A phenylalanine flanked by an alanine and a leucine forms a hydrophobic patch on one helix of our target, a STAS/SEC14 domain-containing protein from Hymenobacter. The binder is a helical minibinder of 69 residues.

Target sequence: MAELASRLYFENAAGRVGEDALGFVRLTYAAGRREMAVWQGLLQHTKHLLARQRSGLLLVDQRHMSAFSLSEQAWLIEQWLPQAIVEGGYRYGAVVQAQDAFARLAMDTVRLHAQALELTYRYFPEEASAIAWLEQQLTW

Starting binder: NKEEIRRYLESERRLFRELIRLMERGEDLARVAREAKRRFGLTEEEVRGIRKEDLEEQVRAIDYFLRRL

Predicted structure:
């Protein structure tokens, strides 16, 4: 599986981000509560890797992720996503949905607001579907 | 589309507020779990696992974003 061929770029308590052999950036959330500065650091590295790789493609693995707090949702929607688009070239996001139901419901705010951004954001129940969709974007 | 987003978030907030009220009274969650399953796909086990403080946080988040629609 291509997932085992990922090159680690950065890792901390909130998760890890790397380059997938198929040519997209992979962000994987760790389980548990997140310290705000640690989580923001993970996302800033994700943005930097997107900018370096220039594919505009991100797989966001939320399977073990706990629900985003208000502060996390606000910063993600109002700061990080716009910056990732402009500075990182972020164009296509494939989200593998959280196993935790509350985390999935908390993502509704982000999902609905992302529709107004110059970003195509899609949700998938399993990783294989998310990867297949991202591979389609690699051609153009 | 904004109107659809508003209706969805208001529906989610209403469910969370009802869950909070039932938890505060120590009442059976079965009725609200049935609505949660129908509207949001949640199982009774998932509803039973949700904590009041998490619901309160999400109500605050929904209120924050509704003011900005």
């Amino acid at each position: 599986m291509a997932e085992l061929a990922s090159r680690l770029y950065f890792e901390n308590a909130a998760g890890r981000v790397g380059e997938d052999a198929l040519g997209f950036v992979r962000l994987t959330y760790a389980a548990g509560r997140r310290e705000m500065a640690v989580w923001q650091g993970l996302l800033q590295h994700t943005k930097h890797l997107l900018a370096r790789q220039r594919s505009g493609l991100l797989l966001v693995d939320q399977r073990h992720m706990s629900a985003f707090s208000l502060s996390e949702q606000a910063w993600l929607i109002e700061q990080w996503l716009p910056q990732a688009i402009v500075e990182g070239g972020y164009r296509y996001g494939a989200v593998v949905q959280a196993q935790d139901a509350f985390a999935r419901l908390a993502m509704d705010t982000v999902r609905l607001h992302a529709q107004a951004l110059e970003l195509t954001y899609r949700y998938f129940p399993e990783e294989a579907s998310a990867i297949a969709w991202l591979e389609q974007q690699l051609t153009w | 589309n904004k109107e659809e987003i508003r209706r969805y978030l208001e529906s989610e907030r209403r469910l969370f507020r009802e869950l909070i009220r039932l938890m505060e009274r120590g009442e059976d969650l079965a009725r609200v779990a049935r609505e949660a399953k129908r509207r949001f796909g949640l199982t009774e086990e998932e509803v039973r696992g949700i904590r009041k403080e998490d619901l309160e946080e999400q109500v605050r988040a929904i209120d924050y974003f509704l003011r900005r629609l």

That phenylalanine is the target's F102, and its helix also presents A101, L105, L112 and the charged R104 and D108. A second target helix contributes L70, Q73, A74, I77 and E78. All structures and outcomes here are computed, not measured, and may be mistaken. Each candidate is built from the reference, the best design so far, and compared with it.

The first candidate carries E12S and D54G. The binder's E12 lies against the target's D108, acid beside acid, and its D54 rests on target F102. With both edits in place, the binder is predicted to outperform the reference by far. S12 makes no lasting contact and G54 only grazes F102. The pair probably relieves charge repulsion and spares a carboxylate the cost of losing water against an aromatic ring, though their shares cannot be separated. Both are carried forward.

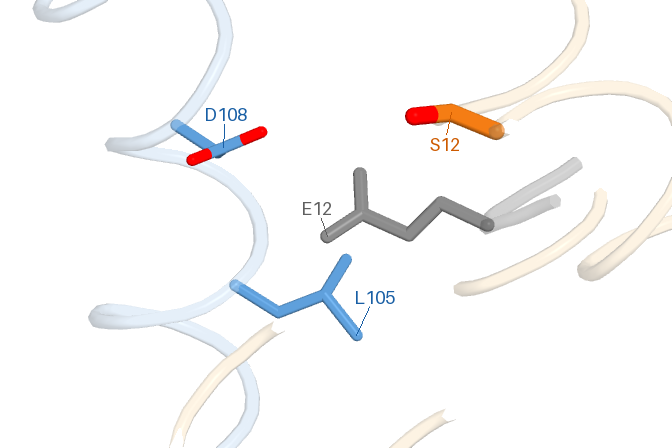
E12S beside target L105 and D108, with the old side chain gray, the new one orange and target residues blue. Here and below, any dashes link polar atoms that lie close in one sampled model; the text follows the consensus of the predictions, so the two can differ.

Next come L19I in helix 1 and R51P in a loop, where neither old residue holds a contact with the target. This variant is predicted to engage the target more strongly than the reference does. The new residues make no stable contact either, although binder Q58 gains a hydrogen bond to target T109. Proline may stiffen the loop, but the contacts offer no clear explanation. Both edits are kept.

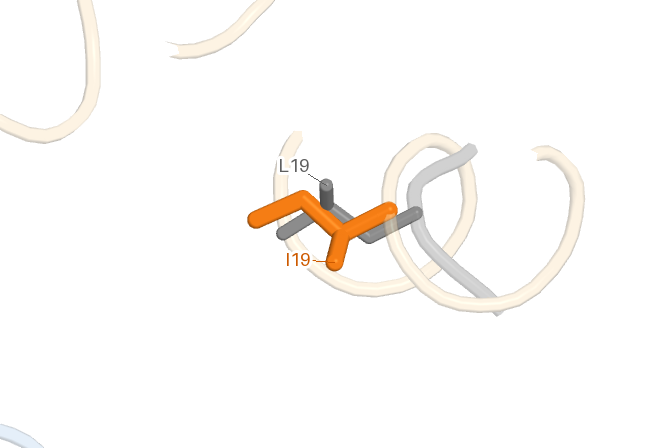
L19I, with no target residue near enough to be drawn.

Now consider Y8E, F16N, I50L and R60A. Y8 hydrogen-bonds to target D108 and R111 and touches L112. F16 meets target L105, I50 meets target F102, and R60 brushes target L70. The predicted effect on binding, judged against the reference, is an improvement. L50 spans target A101, F102 and L105, E8 retains L112, and N16 and A60 hardly reach the target. Target D108 now takes a hydrogen bond from binder S12 and a salt bridge from binder R39. Fuller cover of the hydrophobic patch and new partners for the acid may both help. This candidate becomes the reference.

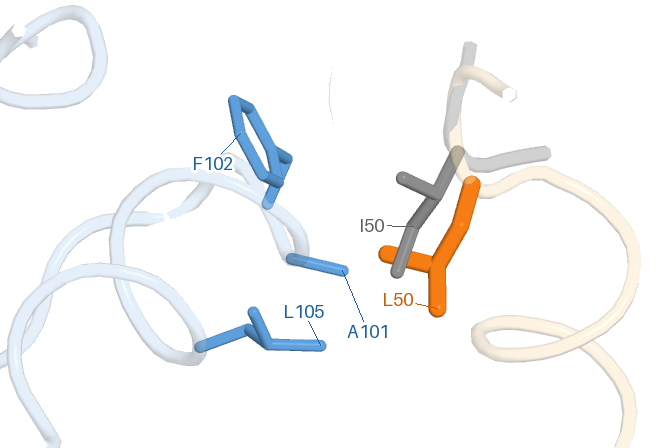
I50L with target A101, F102 and L105.

E8K comes paired with F65A. E8 touches target L112, while F65 nestles among target Q73, A74, I77, T109 and H113. These edits are expected to lower affinity. K8 still touches L112, but A65 only skims I77, T109 and H113. The likely cost is the space left between the two target helices when a methyl group replaces a ring. The reference stands.

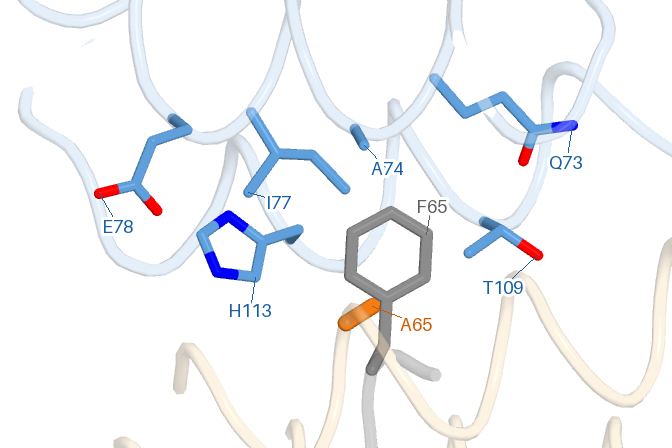
F65A with target Q73, A74, I77, E78, T109 and H113.

G54L and Q58N both fall in helix 4. G54 grazes target F102. Q58 lies against target L105 and A106, hydrogen-bonding to Q73 and to the A106 backbone. Computed for this pair: much weaker binding. L54 and N58 both settle on F102, and the glutamine's hydrogen bonds are gone. Asparagine is probably too short to reach those partners, and leucine may displace binder P51, which loses the contact with F102 that it has in the reference. Neither edit is kept.

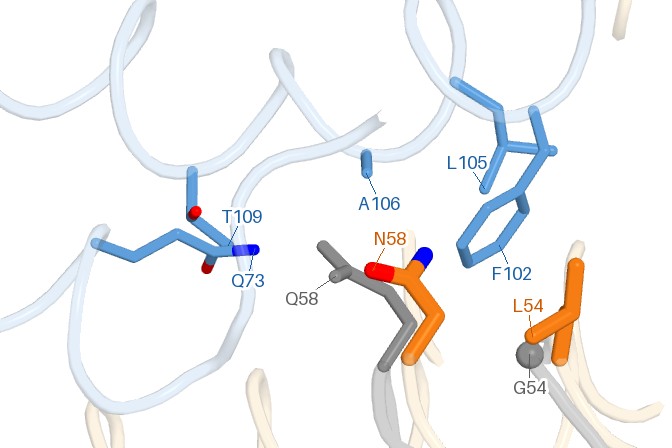
Q58N and G54L with target Q73, F102, L105, A106 and T109.

Take F40N and A60K. F40 rests on target L105 and D108, and A60 sits at the fringe of target L70. With these edits in place, the binder roughly matches the reference in predicted binding. N40 keeps the L105 contact and hydrogen-bonds to D108, while K60 stays peripheral. A polar bond may make up for lost hydrophobic surface. The reference is unchanged.

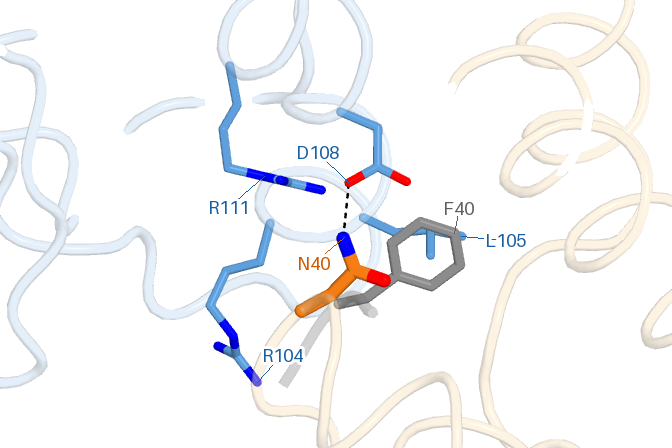
F40N with target R104, L105, D108 and R111.

Another candidate combines F40K, Q58L, A61M and R68S. On the target, F40 touches L105 and D108, Q58 links Q73 to A106, A61 touches L70, and R68 forms a salt bridge with E78. In the model, this variant engages the target far less strongly than the reference does. L58 keeps its packing without the hydrogen bonds, S68 gives up the salt bridge, and M61 extends to target S69. K40 pairs with D108 in place of binder R39 but lies near the target's positive R111. The lost polar contacts plausibly add up, and the candidate is dropped.

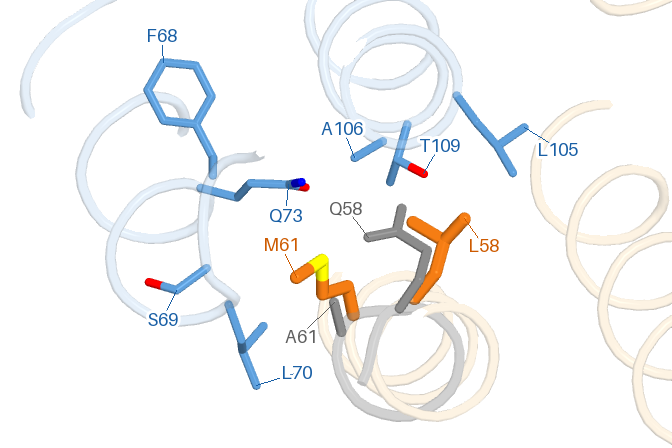
Q58L and A61M with target F68, S69, L70, Q73, L105, A106 and T109.

Among E4R, Q58R, V59I and D63E, only Q58R replaces a contact residue, the glutamine between target Q73 and A106. Judged against the reference, the predicted effect on binding is a large reduction. R58 still bonds to Q73 but not to the A106 backbone, and binder L50 leaves target A101 and F102. The other new residues stay off the target. Arginine may be too long for this space, though its effect is not isolated. The reference stays.

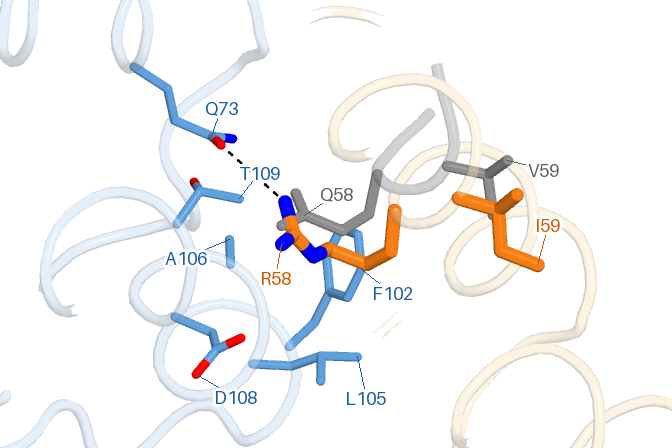
Q58R and V59I with target Q73, F102, L105, A106, D108 and T109.

L9H, R39Q, L55Y and L69F are scattered across the binder. L9 touches target L112 and H113, R39 pairs with target D108, L55 rests on target L105, and L69 has no regular partner. Together the edits are expected to lower affinity sharply. The variant cannot be placed reliably on the target, so its contacts are unknown. Disturbed leucine packing and the loss of a charge pair are possible causes. None is retained.

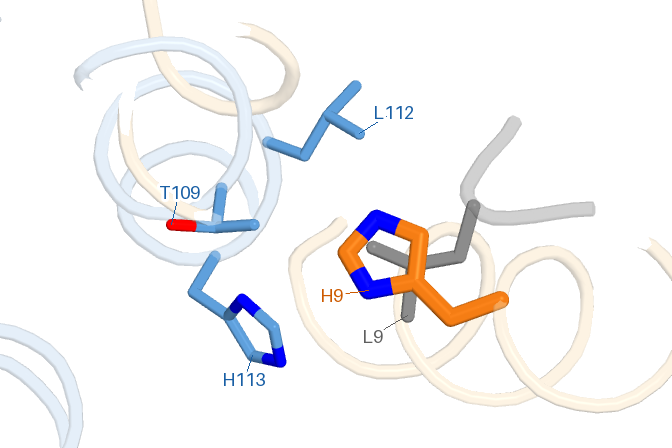
L9H, overlaid on the reference's pose, with target T109, L112 and H113.

We turn to P51K and Y64N. P51 touches target F102, and Y64 lies across target L70, A74 and E78, hydrogen-bonding to the glutamate. Computed for these edits: far weaker binding. K51 has no lasting contact and N64 reaches only L70. Asparagine seems unable to replace tyrosine's broad ring and distant hydroxyl, and losing the proline may add to the cost. Both edits are discarded.

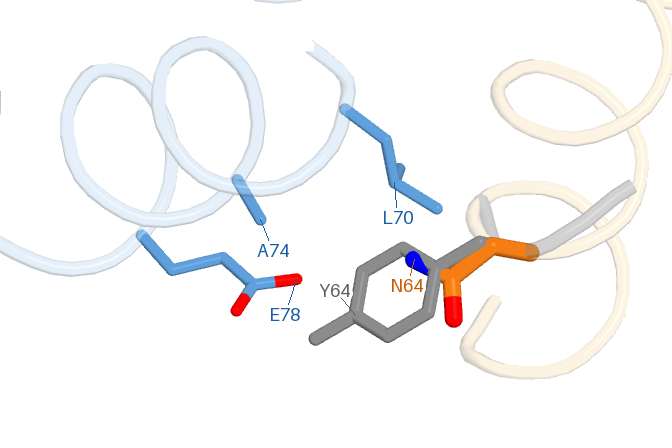
Y64N with target L70, A74 and E78.

The next set is I5A, E46S, L55K and Y64R. On the target, I5 touches H113, E46 touches A101 and pairs with R104, L55 meets L105, and Y64 covers L70, A74 and E78. With these in place, the binder is predicted to fall far short of the reference. No dependable binding arrangement emerges, so contacts cannot tell us why. Removing a salt bridge while putting charges at packing positions may be too disruptive. The reference holds.

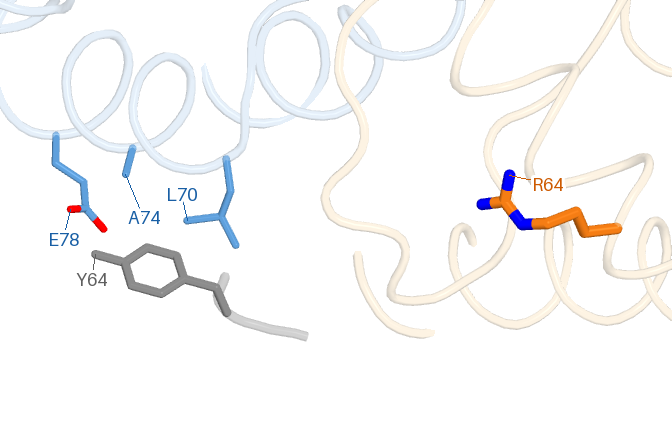
Y64R, overlaid on the reference's pose, with target L70, A74 and E78.

F40L and E46D change the ring on target L105 and D108 and the acid facing target A101 and R104. This variant is predicted to engage the target less strongly than the reference does. D46 preserves the glutamate's contacts, salt bridge included, whereas L40 touches only L105. Both F40 and the tolerated N40 reach D108, so that loss may matter, although the shorter acid could also contribute. Neither edit goes forward.

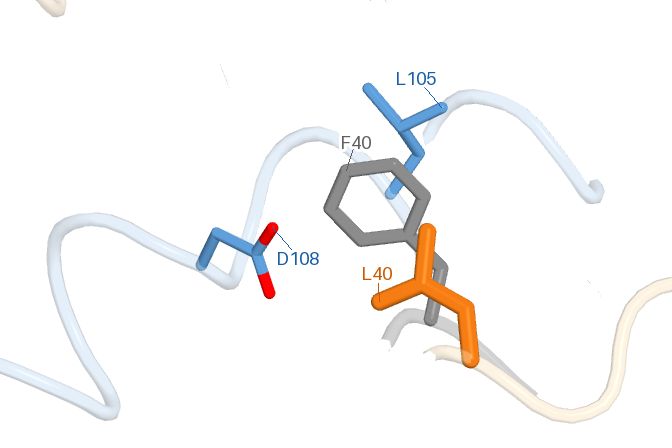
F40L with target L105 and D108.

I5V and Y64Q alter the isoleucine on target H113 and the tyrosine on target L70, A74 and E78. Their computed effect on binding, relative to the reference, is a reduction. V5 keeps H113, but Q64 merely brushes L70 and makes no bond to E78. Again an amide appears to be a poor substitute for this tyrosine. We keep the reference.

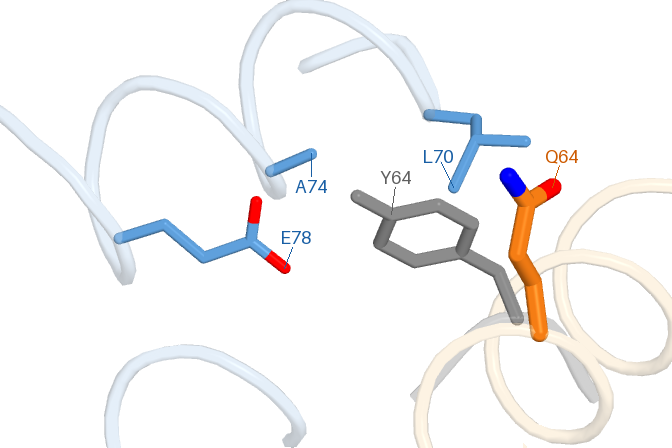
Y64Q with target L70, A74 and E78.

Now take N16F, L42A, L50R and A61E. N16 grazes target L105, L42 touches target A101, L50 covers the patch around target F102, and A61 meets target L70. These edits are expected to lower affinity greatly. The model finds no trustworthy placement from which to read contacts. One reasonable guess is that charges at binder positions 50 and 61 are costly against nonpolar surfaces. The candidate is set aside.

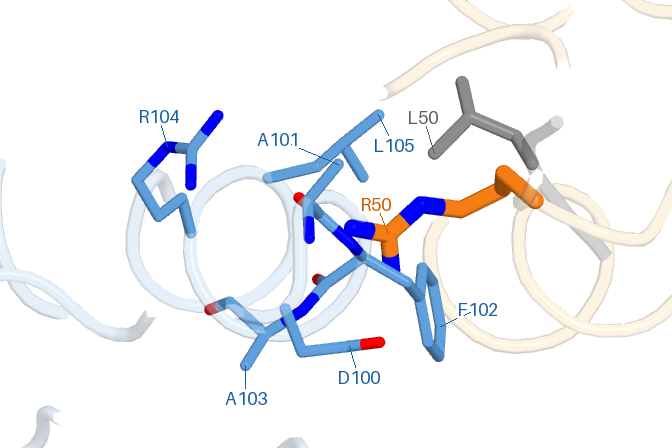
L50R, overlaid on the reference's pose, with target D100, A101, F102, A103, R104 and L105.

With L22V and A60E, the old leucine has no persistent target contact and the old alanine just skims target L70. Computed for the pair: essentially unaltered binding. V22 and E60 are as little involved as their predecessors. Position 60 has now accepted either charge, probably because its side chain stays largely in water. The reference is retained.

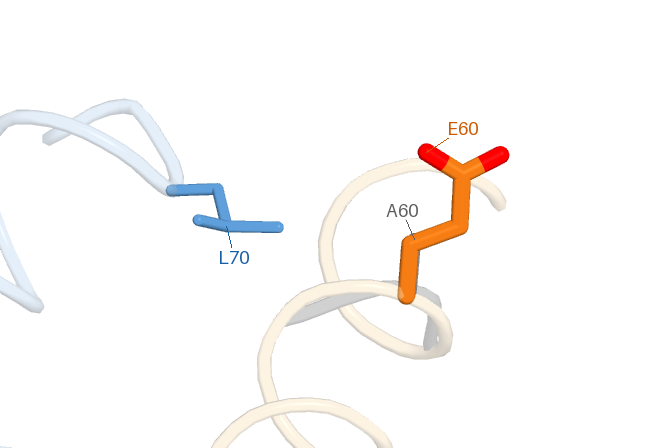
A60E with target L70.

E4F and L50Y replace a glutamate that stays off the target and the leucine on target A101, F102 and L105. With both in place, the binder underperforms the reference by a wide predicted margin. F4 finds target Q115, but Y50 misses A101. Binder L55 also leaves L105, and binder Q58 loses its bond to the target's A106 backbone. The larger ring may unsettle the neighboring contacts. Neither edit is adopted.

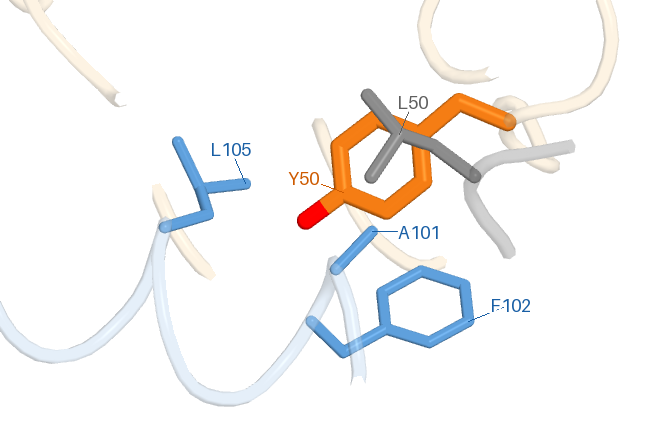
L50Y with target A101, F102 and L105.

Consider E4D, F40W, P51W and Q58V. E4 has no regular target partner, F40 touches target L105 and D108, P51 touches target F102, and Q58 bonds to target Q73 and A106. As modelled, this variant engages the target much less strongly than the reference does. D4 remains free, W51 keeps F102, and W40 adds a hydrogen bond to D108, while binder S12 and R39 lose their bonds to that acid. V58 touches only L105. The missing glutamine is a likely contributor, since every candidate that replaces it fares far worse, though always alongside other edits. The reference stands.

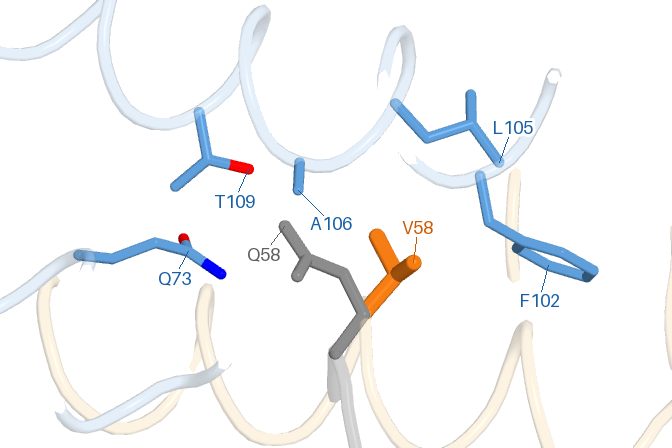
Q58V with target Q73, F102, L105, A106 and T109.

The best design overall is therefore the third candidate, which carries Y8E, E12S, F16N, L19I, I50L, R51P, D54G and R60A. It is predicted to bind far better than the starting binder, and its interface is modelled with confidence.

Final binder: NKEEIRRELESSRRLNREIIRLMERGEDLARVAREAKRRFGLTEEEVRGLPKEGLEEQVAAIDYFLRRL

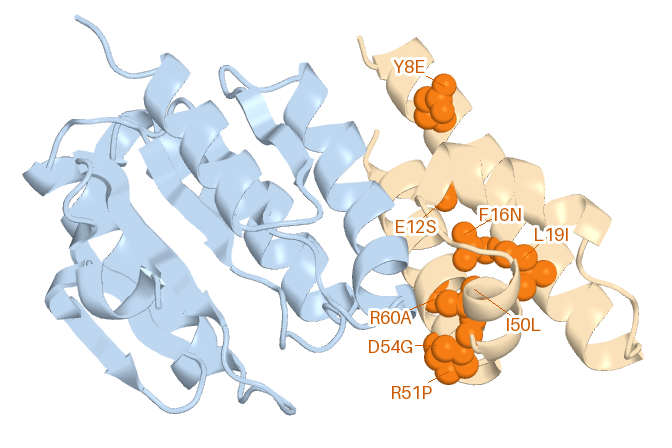
The whole final complex, with the target pale blue, the binder pale orange and side chains that differ from the start as orange spheres.

What does this target want? The predictions favor an interface carried largely by the binder's helix 4. Position 58 suits glutamine, with the length and polarity to bond to both target Q73 and the A106 backbone. Position 64 suits tyrosine, spread over target L70 and A74 and bonded to E78, which binder R68 also engages. Position 65 suits a phenylalanine that fills the space between the target helices.

Over target A101, F102 and L105, the predictions favor nonpolar side chains of moderate size: leucines at binder positions 42, 50 and 55 and proline at 51, with glycine at 54. Binder I5 and L9 cover the area around target L112 and H113. The target's charges get complementary partners, binder E46 for R104 and binder S12 and R39 for D108. Binder position 40 appears to need a side chain that reaches both L105 and D108, whereas position 60 is permissive.

The predictions argue against an acid beside target D108, a charge or an oversized ring at binder position 50, the loss of the aromatic rings at 64 and 65, and the replacement of Q58. Because every candidate combines edits, each of these preferences remains an inference.